Q: The target is a RuvC-like resolvase: MVRVIGIDSSLTGTGLVRVDWKDTGWTAKTHLTTTKPKDGSHAYTSYRIKTIMAPIVAELEMLPSLIVLEAPALAKVGGHNHDRSWLWGKIFDACMDRRIPIITPTPNQRAQYATGAGNAGKDVVLAASIRRWPQVDIVDNNIADAMVLAAIGCRVLGHPIDSVTSDHYISKSGKSKGNWIERMAA

The starting nanobody, numbered sequentially, is: QVQLQESGGGLVQAGGSLRLSCAASGSPFFLLAMGWYRQAPGKEREQVAGIILRVRTKYADSVKGRFTISRDNDTVYLQMNSLKPEDTAVYYCAALLLIGPGLGDSERYWGQGTQVTVSS

Modelled complex:
Amino acid sequence: MVRVIGIDSSLTGTGLVRVDWKDTGWTAKTHLTTTKPKDGSHAYTSYRIKTIMAPIVAELEMLPSLIVLEAPALAKVGGHNHDRSWLWGKIFDACMDRRIPIITPTPNQRAQYATGAGNAGKDVVLAASIRRWPQVDIVDNNIADAMVLAAIGCRVLGHPIDSVTSDHYISKSGKSKGNWIERMAA
Amino acid sequence: QVQLQESGGGLVQAGGSLRLSCAASGSPFFLLAMGWYRQAPGKEREQVAGIILRVRTKYADSVKGRFTISRDNDTVYLQMNSLKPEDTAVYYCAALLLIGPGLGDSERYWGQGTQVTVSS
Repeated sequence: MVRVIGIDSSLTGTGLVRVDWKDTGWTAKTHLTTTKPKDGSHAYTSYRIKTIMAPIVAELEMLPSLIVLEAPALAKVGGHNHDRSWLWGKIFDACMDRRIPIITPTPNQRAQYATGAGNAGKDVVLAASIRRWPQVDIVDNNIADAMVLAAIGCRVLGHPIDSVTSDHYISKSGKSKGNWIERMAA
Repeated sequence: QVQLQESGGGLVQAGGSLRLSCAASGSPFFLLAMGWYRQAPGKEREQVAGIILRVRTKYADSVKGRFTISRDNDTVYLQMNSLKPEDTAVYYCAALLLIGPGLGDSERYWGQGTQVTVSS
């Protein structure tokens, strides 16, 4: 059995999608963790991050085959980048401490995989995801992004859960130029 | 720095078998992909087999059904059965390390090679 987990992390809404591949097919389960800001204190932010980490750690303890965690977006001035980086680092280190394989597609790679366009917005990704996986309870953008990340991981492992064409994972420029899934092979 | 150490090459008669091993060391992370390439005299290096984690395998058409790649952590193996003279080559271990954000931003490491010679 092959288990791939896609994670779209944020303080207010963290999407987690677990895909299980067995002999002839796959199943997916979703989990959405939400938290709300309160007072801006580091102590309360730590509490929010612990709340988000609990279901993630529970999944990691089941020893999944691959974690697919979206790489952090480059920060814009004035954002909550510290808290996002803090959460992201906690997830990444939880995988590293447990020696669980992890890959980190960019937001552009996730959008391109979902829609064919790397600059596609959240609503376009959500719509494409709902159409592509109607059997999965894709309740919002957070779950949609996590579902796309899981699907990328499944294709990297040779167990695709969709029929997207290679133009969804071929880049024309940058350090990942070319077929950024096929280039994962040694 | 990732270092790859091959072993198991040698001289064998056609129809025989060999098992290559390659141990990786010095990587700060697990190696997502490992594999085997070969280069015969006067020819370009070609991929023989690849493995991602312990899940996805890929083979050159010329070796399908005869060669089997397997992996245990950071050690990769190539079981070569029903060897033919045209399999004679230097066999190189390869490993892929992701170095940047995103997929496809990677660095490939090579072993020094091990000679396989199949006599007719």

A: Every structure and binding effect described here is computed, not measured.

Q: What happens with phenylalanine in place of the binder's Val55 and valine in place of its Leu103?

A: The modelled interaction gets weaker. In CDR2, Phe55 keeps valine's contacts with target Val2 and Leu157 and adds Ser65. In CDR3, the shorter Val103 still meets target Pro105, Trp180 and Met184 but no longer reaches Ile103. That lost packing may be the cost, though neither substitution is tested alone. The starting design remains the template.

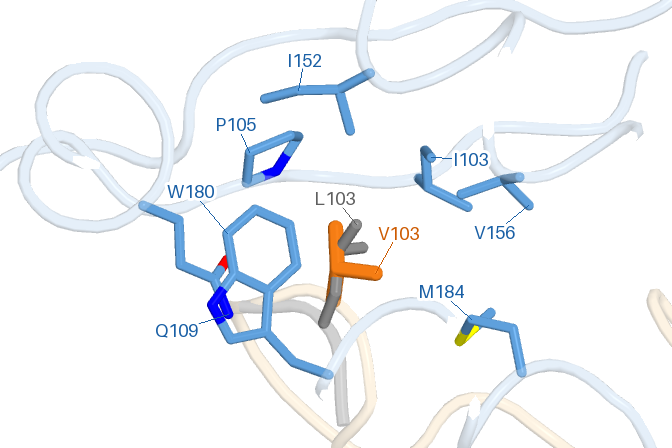
Valine (orange) in place of binder Leu103 (gray), with target residues in blue, including Ile103, Pro105 and Trp180. These views use one predicted model apiece and draw its polar contacts as dashes; the text follows the consensus of the predictions, so the two can differ.

Q: And histidine in place of Phe30, with lysine in place of Arg108?

A: The pair is predicted to be tolerated, with little change. In CDR1, His30 keeps target Pro101 but lets go of Ile102. Lys108 loses arginine's hydrogen bond to the backbone of target Ala185 and only grazes Ala186. Those contacts seem dispensable, but the template stays.

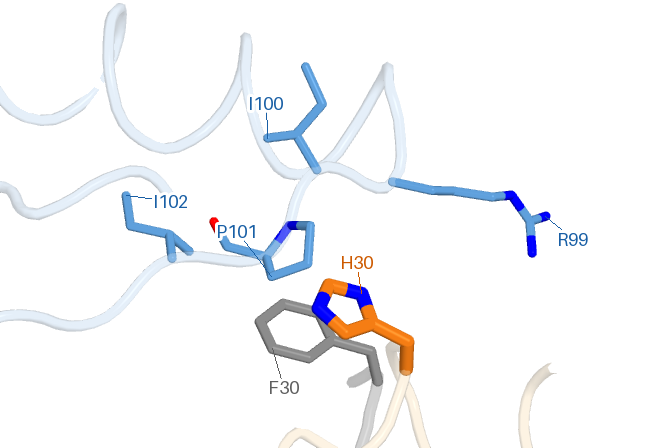
Histidine in place of binder Phe30, near target Pro101 and Ile102.

Q: What about leucine in place of both Phe29 and Arg56?

A: This candidate is expected to reduce affinity and is dropped. Phe29 rests against target Met96, which leucine hardly reaches. In CDR2, Leu56 still lies against target Leu157 and Gly158, but cannot donate arginine's hydrogen bond to the Val156 backbone. Either loss could matter.

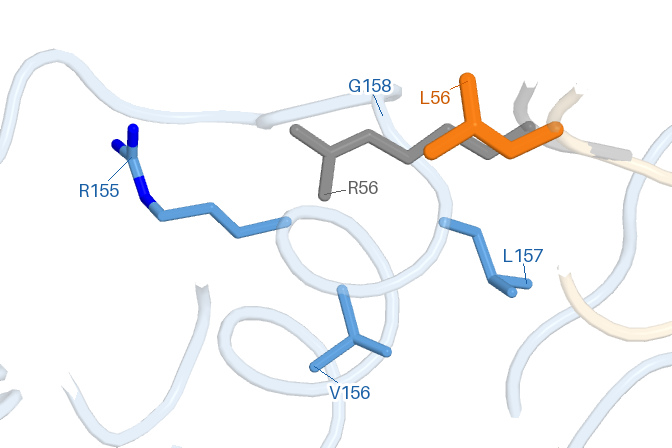
Leucine in place of binder Arg56, beside target Val156, Leu157 and Gly158.

Q: Serine in place of Gly35 and isoleucine in place of Arg56?

A: That is predicted to be highly damaging, so the template stands. Ile56 retains only target Leu157, losing Gly158 and the Val156 hydrogen bond. Ser35 gives up glycine's faint contact with target Ala186, and binder Leu32 separates from target Ile103. The added side chain at 35 may disturb how the nanobody sits.

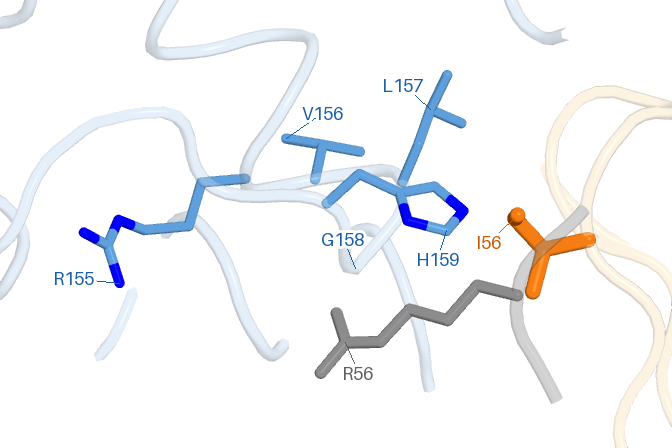
Isoleucine in place of binder Arg56, near target Val156, Leu157 and Gly158.

Q: How does the design fare with proline in place of Leu103 and aspartate in place of Gly104?

A: It is far inferior by the score and is discarded. No reliable binding arrangement emerges, so the new contacts are unknown. In the template, Leu103's backbone hydrogen-bonds to target Gln109 and Ser176, and Gly104's to Arg183. Proline lacks a backbone NH and restricts loop shape, which could disrupt this network.

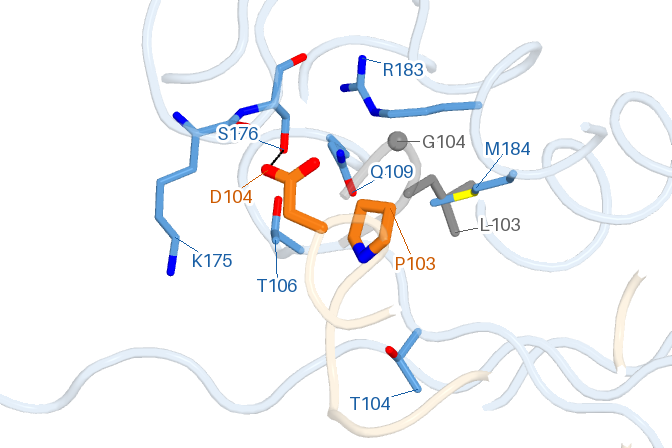
Proline and aspartate in place of binder Leu103 and Gly104, with target Gln109, Ser176 and Arg183.

Q: And isoleucine in place of Val55, with aspartate in place of Gly104?

A: This is expected to enhance affinity, and it becomes the template. Ile55 offers a little more hydrocarbon to the same target residues, Val2 and Leu157. Asp104 trades glycine's bond to target Arg183 for a hydrogen bond to Gln109 and contact with Ser176, polar neighbours that suit a carboxylate. Binder Ile52 also gains target Met184, while Leu98 loses it. The credit cannot be divided, but aspartate is evidently acceptable here, pointing to proline as the previous candidate's problem.

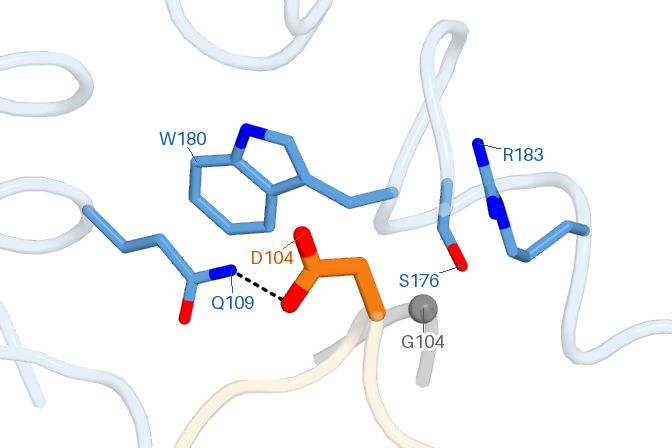
Aspartate in place of binder Gly104, near target Gln109, Ser176 and Arg183.

Q: What comes of serine in place of Arg56 and arginine in place of Pro101?

A: The pair is expected to hurt and is not kept. In this template, Arg56 also forms a salt bridge with target Glu182. Serine loses that, the Val156 bond and Gly158, keeping only Leu157. In CDR3, where proline only brushes the target, Arg101 bonds to the target's Pro72 backbone and meets Leu74 and Thr106, apparently without compensating.

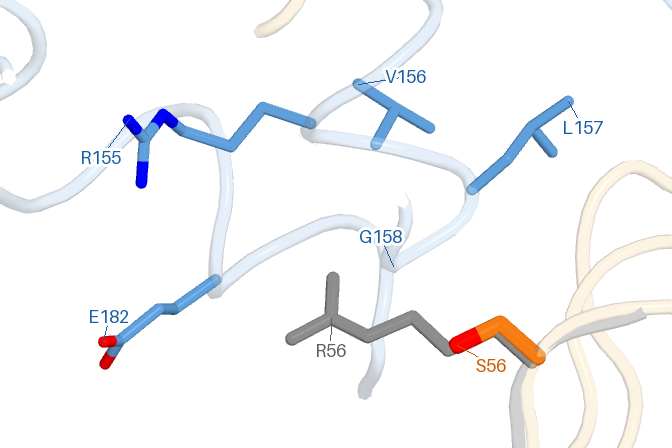
Serine in place of binder Arg56, with target Val156, Leu157 and Glu182.

Q: Methionine in place of Gly50 and alanine in place of Leu103?

A: The modelled interaction gets much weaker, leaving the template unchanged. Ala103 touches target Arg183 and Met184 but loses Ile103, Pro105, Trp180 and the Gln109 bond. A methyl group probably cannot fill this hydrophobic site. Met50 adds bulk in CDR2 for just a glancing contact with target Ala186, and may contribute to binder Leu32 and Ile52 losing target Met184.

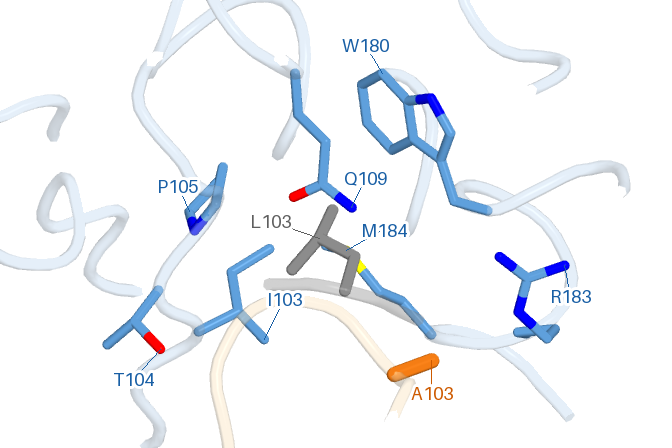
Alanine in place of binder Leu103, among target Ile103, Pro105, Trp180 and Met184.

Q: What about glutamate in place of Leu53 and leucine in place of Asp104?

A: This candidate is predicted to be severely damaging and is set aside. In CDR2, Leu53 sits against target Pro101 and Leu157, nonpolar residues that glutamate scarcely touches and whose chemistry suits its charge poorly. Leu104 meets target Ser176, Gly178, Trp180 and Arg183 but forfeits the Gln109 hydrogen bond. Binder Leu103 also loses target Met184. Both substitutions may be mismatches in polarity.

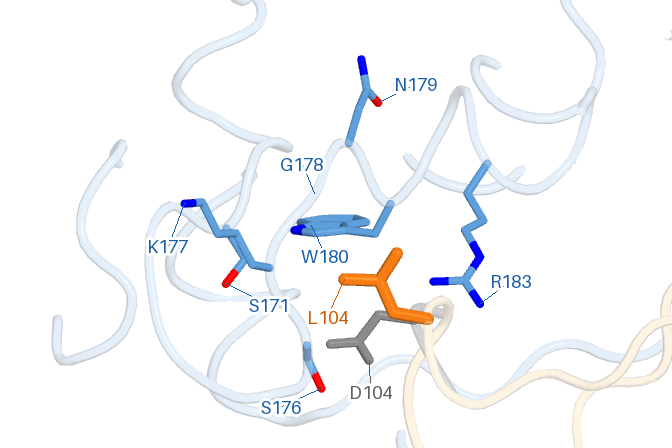
Leucine in place of binder Asp104, near target Ser176, Trp180 and Arg183.

Q: Lysine in place of Met34 and methionine in place of Ile51?

A: These are expected to reduce affinity sharply and are not adopted. Neither position has a stable target contact before or after, so contacts do not explain it. Both usually face a nanobody's core, where a lysine's charge could unsettle the loops.

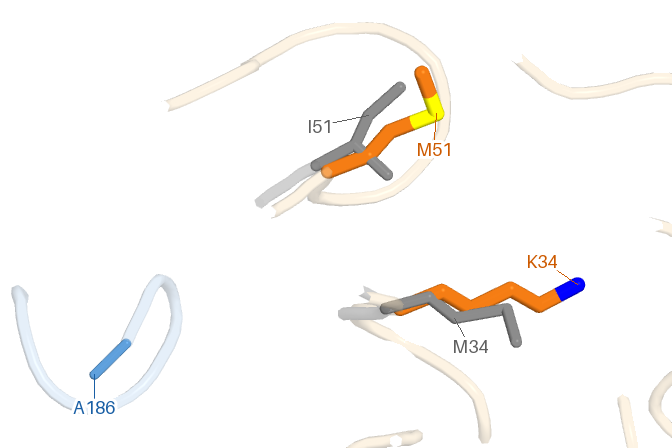
Lysine and methionine in place of binder Met34 and Ile51, with target Ala186.

Q: And phenylalanine in place of both Lys58 and Leu103?

A: The result is inferior by the score, so the template holds. Phe58, in CDR2, meets target Ala185 as lysine does. Phe103 keeps target Ile103, Trp180 and Met184 but loses Pro105 and the Gln109 bond, and neighbouring Asp104 loses its Gln109 bond too. The ring may fit poorly enough to shift the loop.

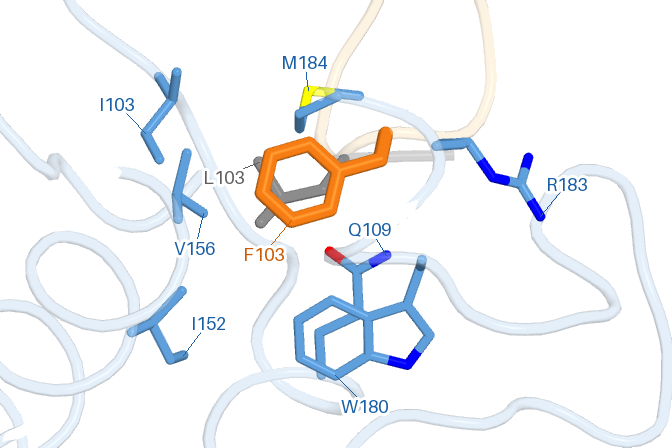
Phenylalanine in place of binder Leu103, among target Ile103, Gln109, Trp180 and Met184.

Q: What happens with methionine in place of Ile51 and histidine in place of Pro101?

A: The modelled interaction stays about the same, as does the template. His101 settles against target Ala71, Pro72 and Trp88, a fuller contact than proline's, without evident net benefit. Met51 again makes no lasting target contact. Its acceptance here suggests that Lys34 is behind the earlier large loss.

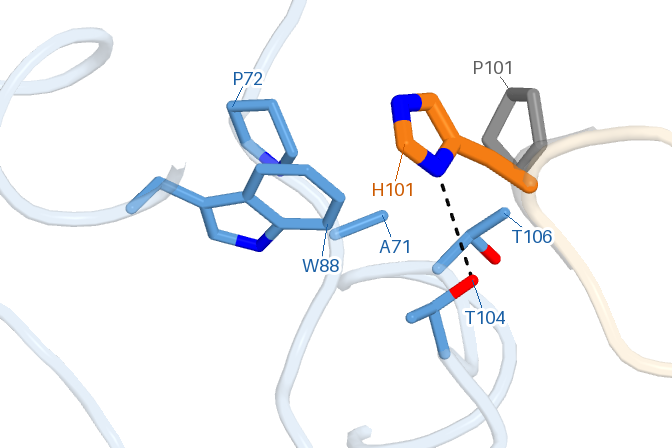
Histidine in place of binder Pro101, beside target Ala71, Pro72 and Trp88.

Q: Methionine in place of Phe29 and aspartate in place of Ser106?

A: This is predicted to be advantageous, and both enter the template. Long, flexible Met29 preserves the contact with target Met96. In CDR3, Ser106 has no regular partner, whereas Asp106 forms a salt bridge with target Arg183. Binder Leu53 also gains target Leu66, although binder Arg108 now sits near the like-charged Arg183. The salt bridge is a plausible source of the gain, but it is not isolated.

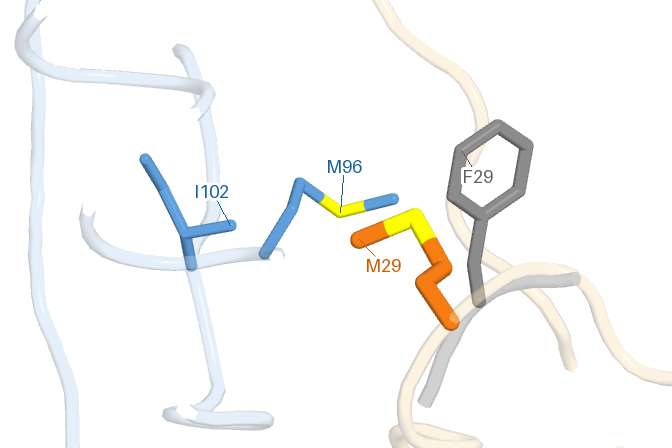
Methionine in place of binder Phe29, near target Met96 and Ile102.

Q: How about phenylalanine in place of Leu32 and glutamine in place of Gly102?

A: The pair is expected to hurt badly and is rejected. The complex cannot be modelled with confidence. In the template, Leu32 of CDR1 fits against target Ile103 and Met184, while Gly102 of CDR3 pairs backbone to backbone with target Thr104. Extra bulk at either position might prevent that close approach.

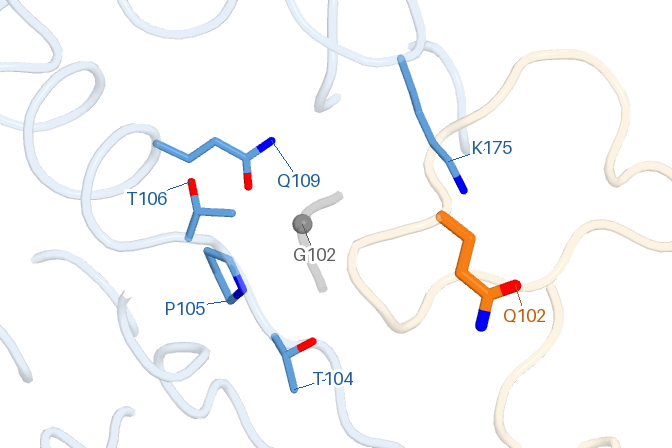
Glutamine in place of binder Gly102, overlaid on the template's pose near target Thr104 and Pro105.

Q: And glutamate in place of Ile55, with serine in place of Arg56?

A: The modelled interaction gets weaker, and neither is kept. Glu55 holds on to target Val2 and Leu157 and adds a hydrogen bond to His159, but puts a charge beside nonpolar residues. Ser56 again loses target Val156, Gly158 and Glu182. Every candidate lacking Arg56 scores worse, which suggests it matters, though each carries a second substitution.

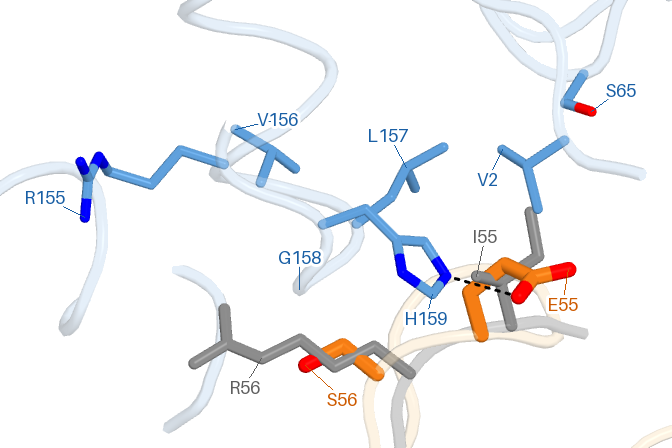
Serine and glutamate in place of binder Arg56 and Ile55, with target Val2, Val156, Leu157 and His159.

Q: Which design is best overall?

A: The one carrying Met29, Ile55, Asp104 and Asp106. It is far superior to the start by the score, with a confidently predicted interface: QVQLQESGGGLVQAGGSLRLSCAASGSPMFLLAMGWYRQAPGKEREQVAGIILRIRTKYADSVKGRFTISRDNDTVYLQMNSLKPEDTAVYYCAALLLIGPGLDDDERYWGQGTQVTVSS

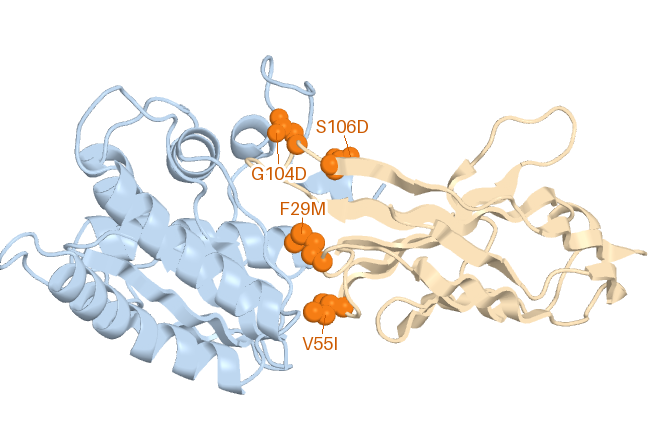
The final complex, with the target pale blue, the binder pale orange and the changed side chains as orange spheres.

Q: What does this target want from a binder?

A: The predictions favor medium-sized hydrophobic side chains on its nonpolar patches. Binder Leu103 fits among target Ile103, Pro105, Trp180 and Met184, supported by Leu32. Binder Leu53 and Ile55 cover target Leu157 and its surroundings, and Met29 meets target Met96.

Around these, they favor matched polar groups. Binder Arg56 reaches the target's Val156 backbone and Glu182, and Asp106 pairs with target Arg183. Binder Gly102 and Leu103 make backbone bonds to target Thr104 and Gln109. Aspartate also suits binder position 104, although its Gln109 bond is not evident in the final model.

Histidine appears acceptable at binder positions 30 and 101. With the caution that all substitutions come in pairs, the predictions argue against replacing Arg56 or Leu103, adding charge at 34, 53 or 55, and adding bulk at Leu32, Gly35, Gly50 or Gly102.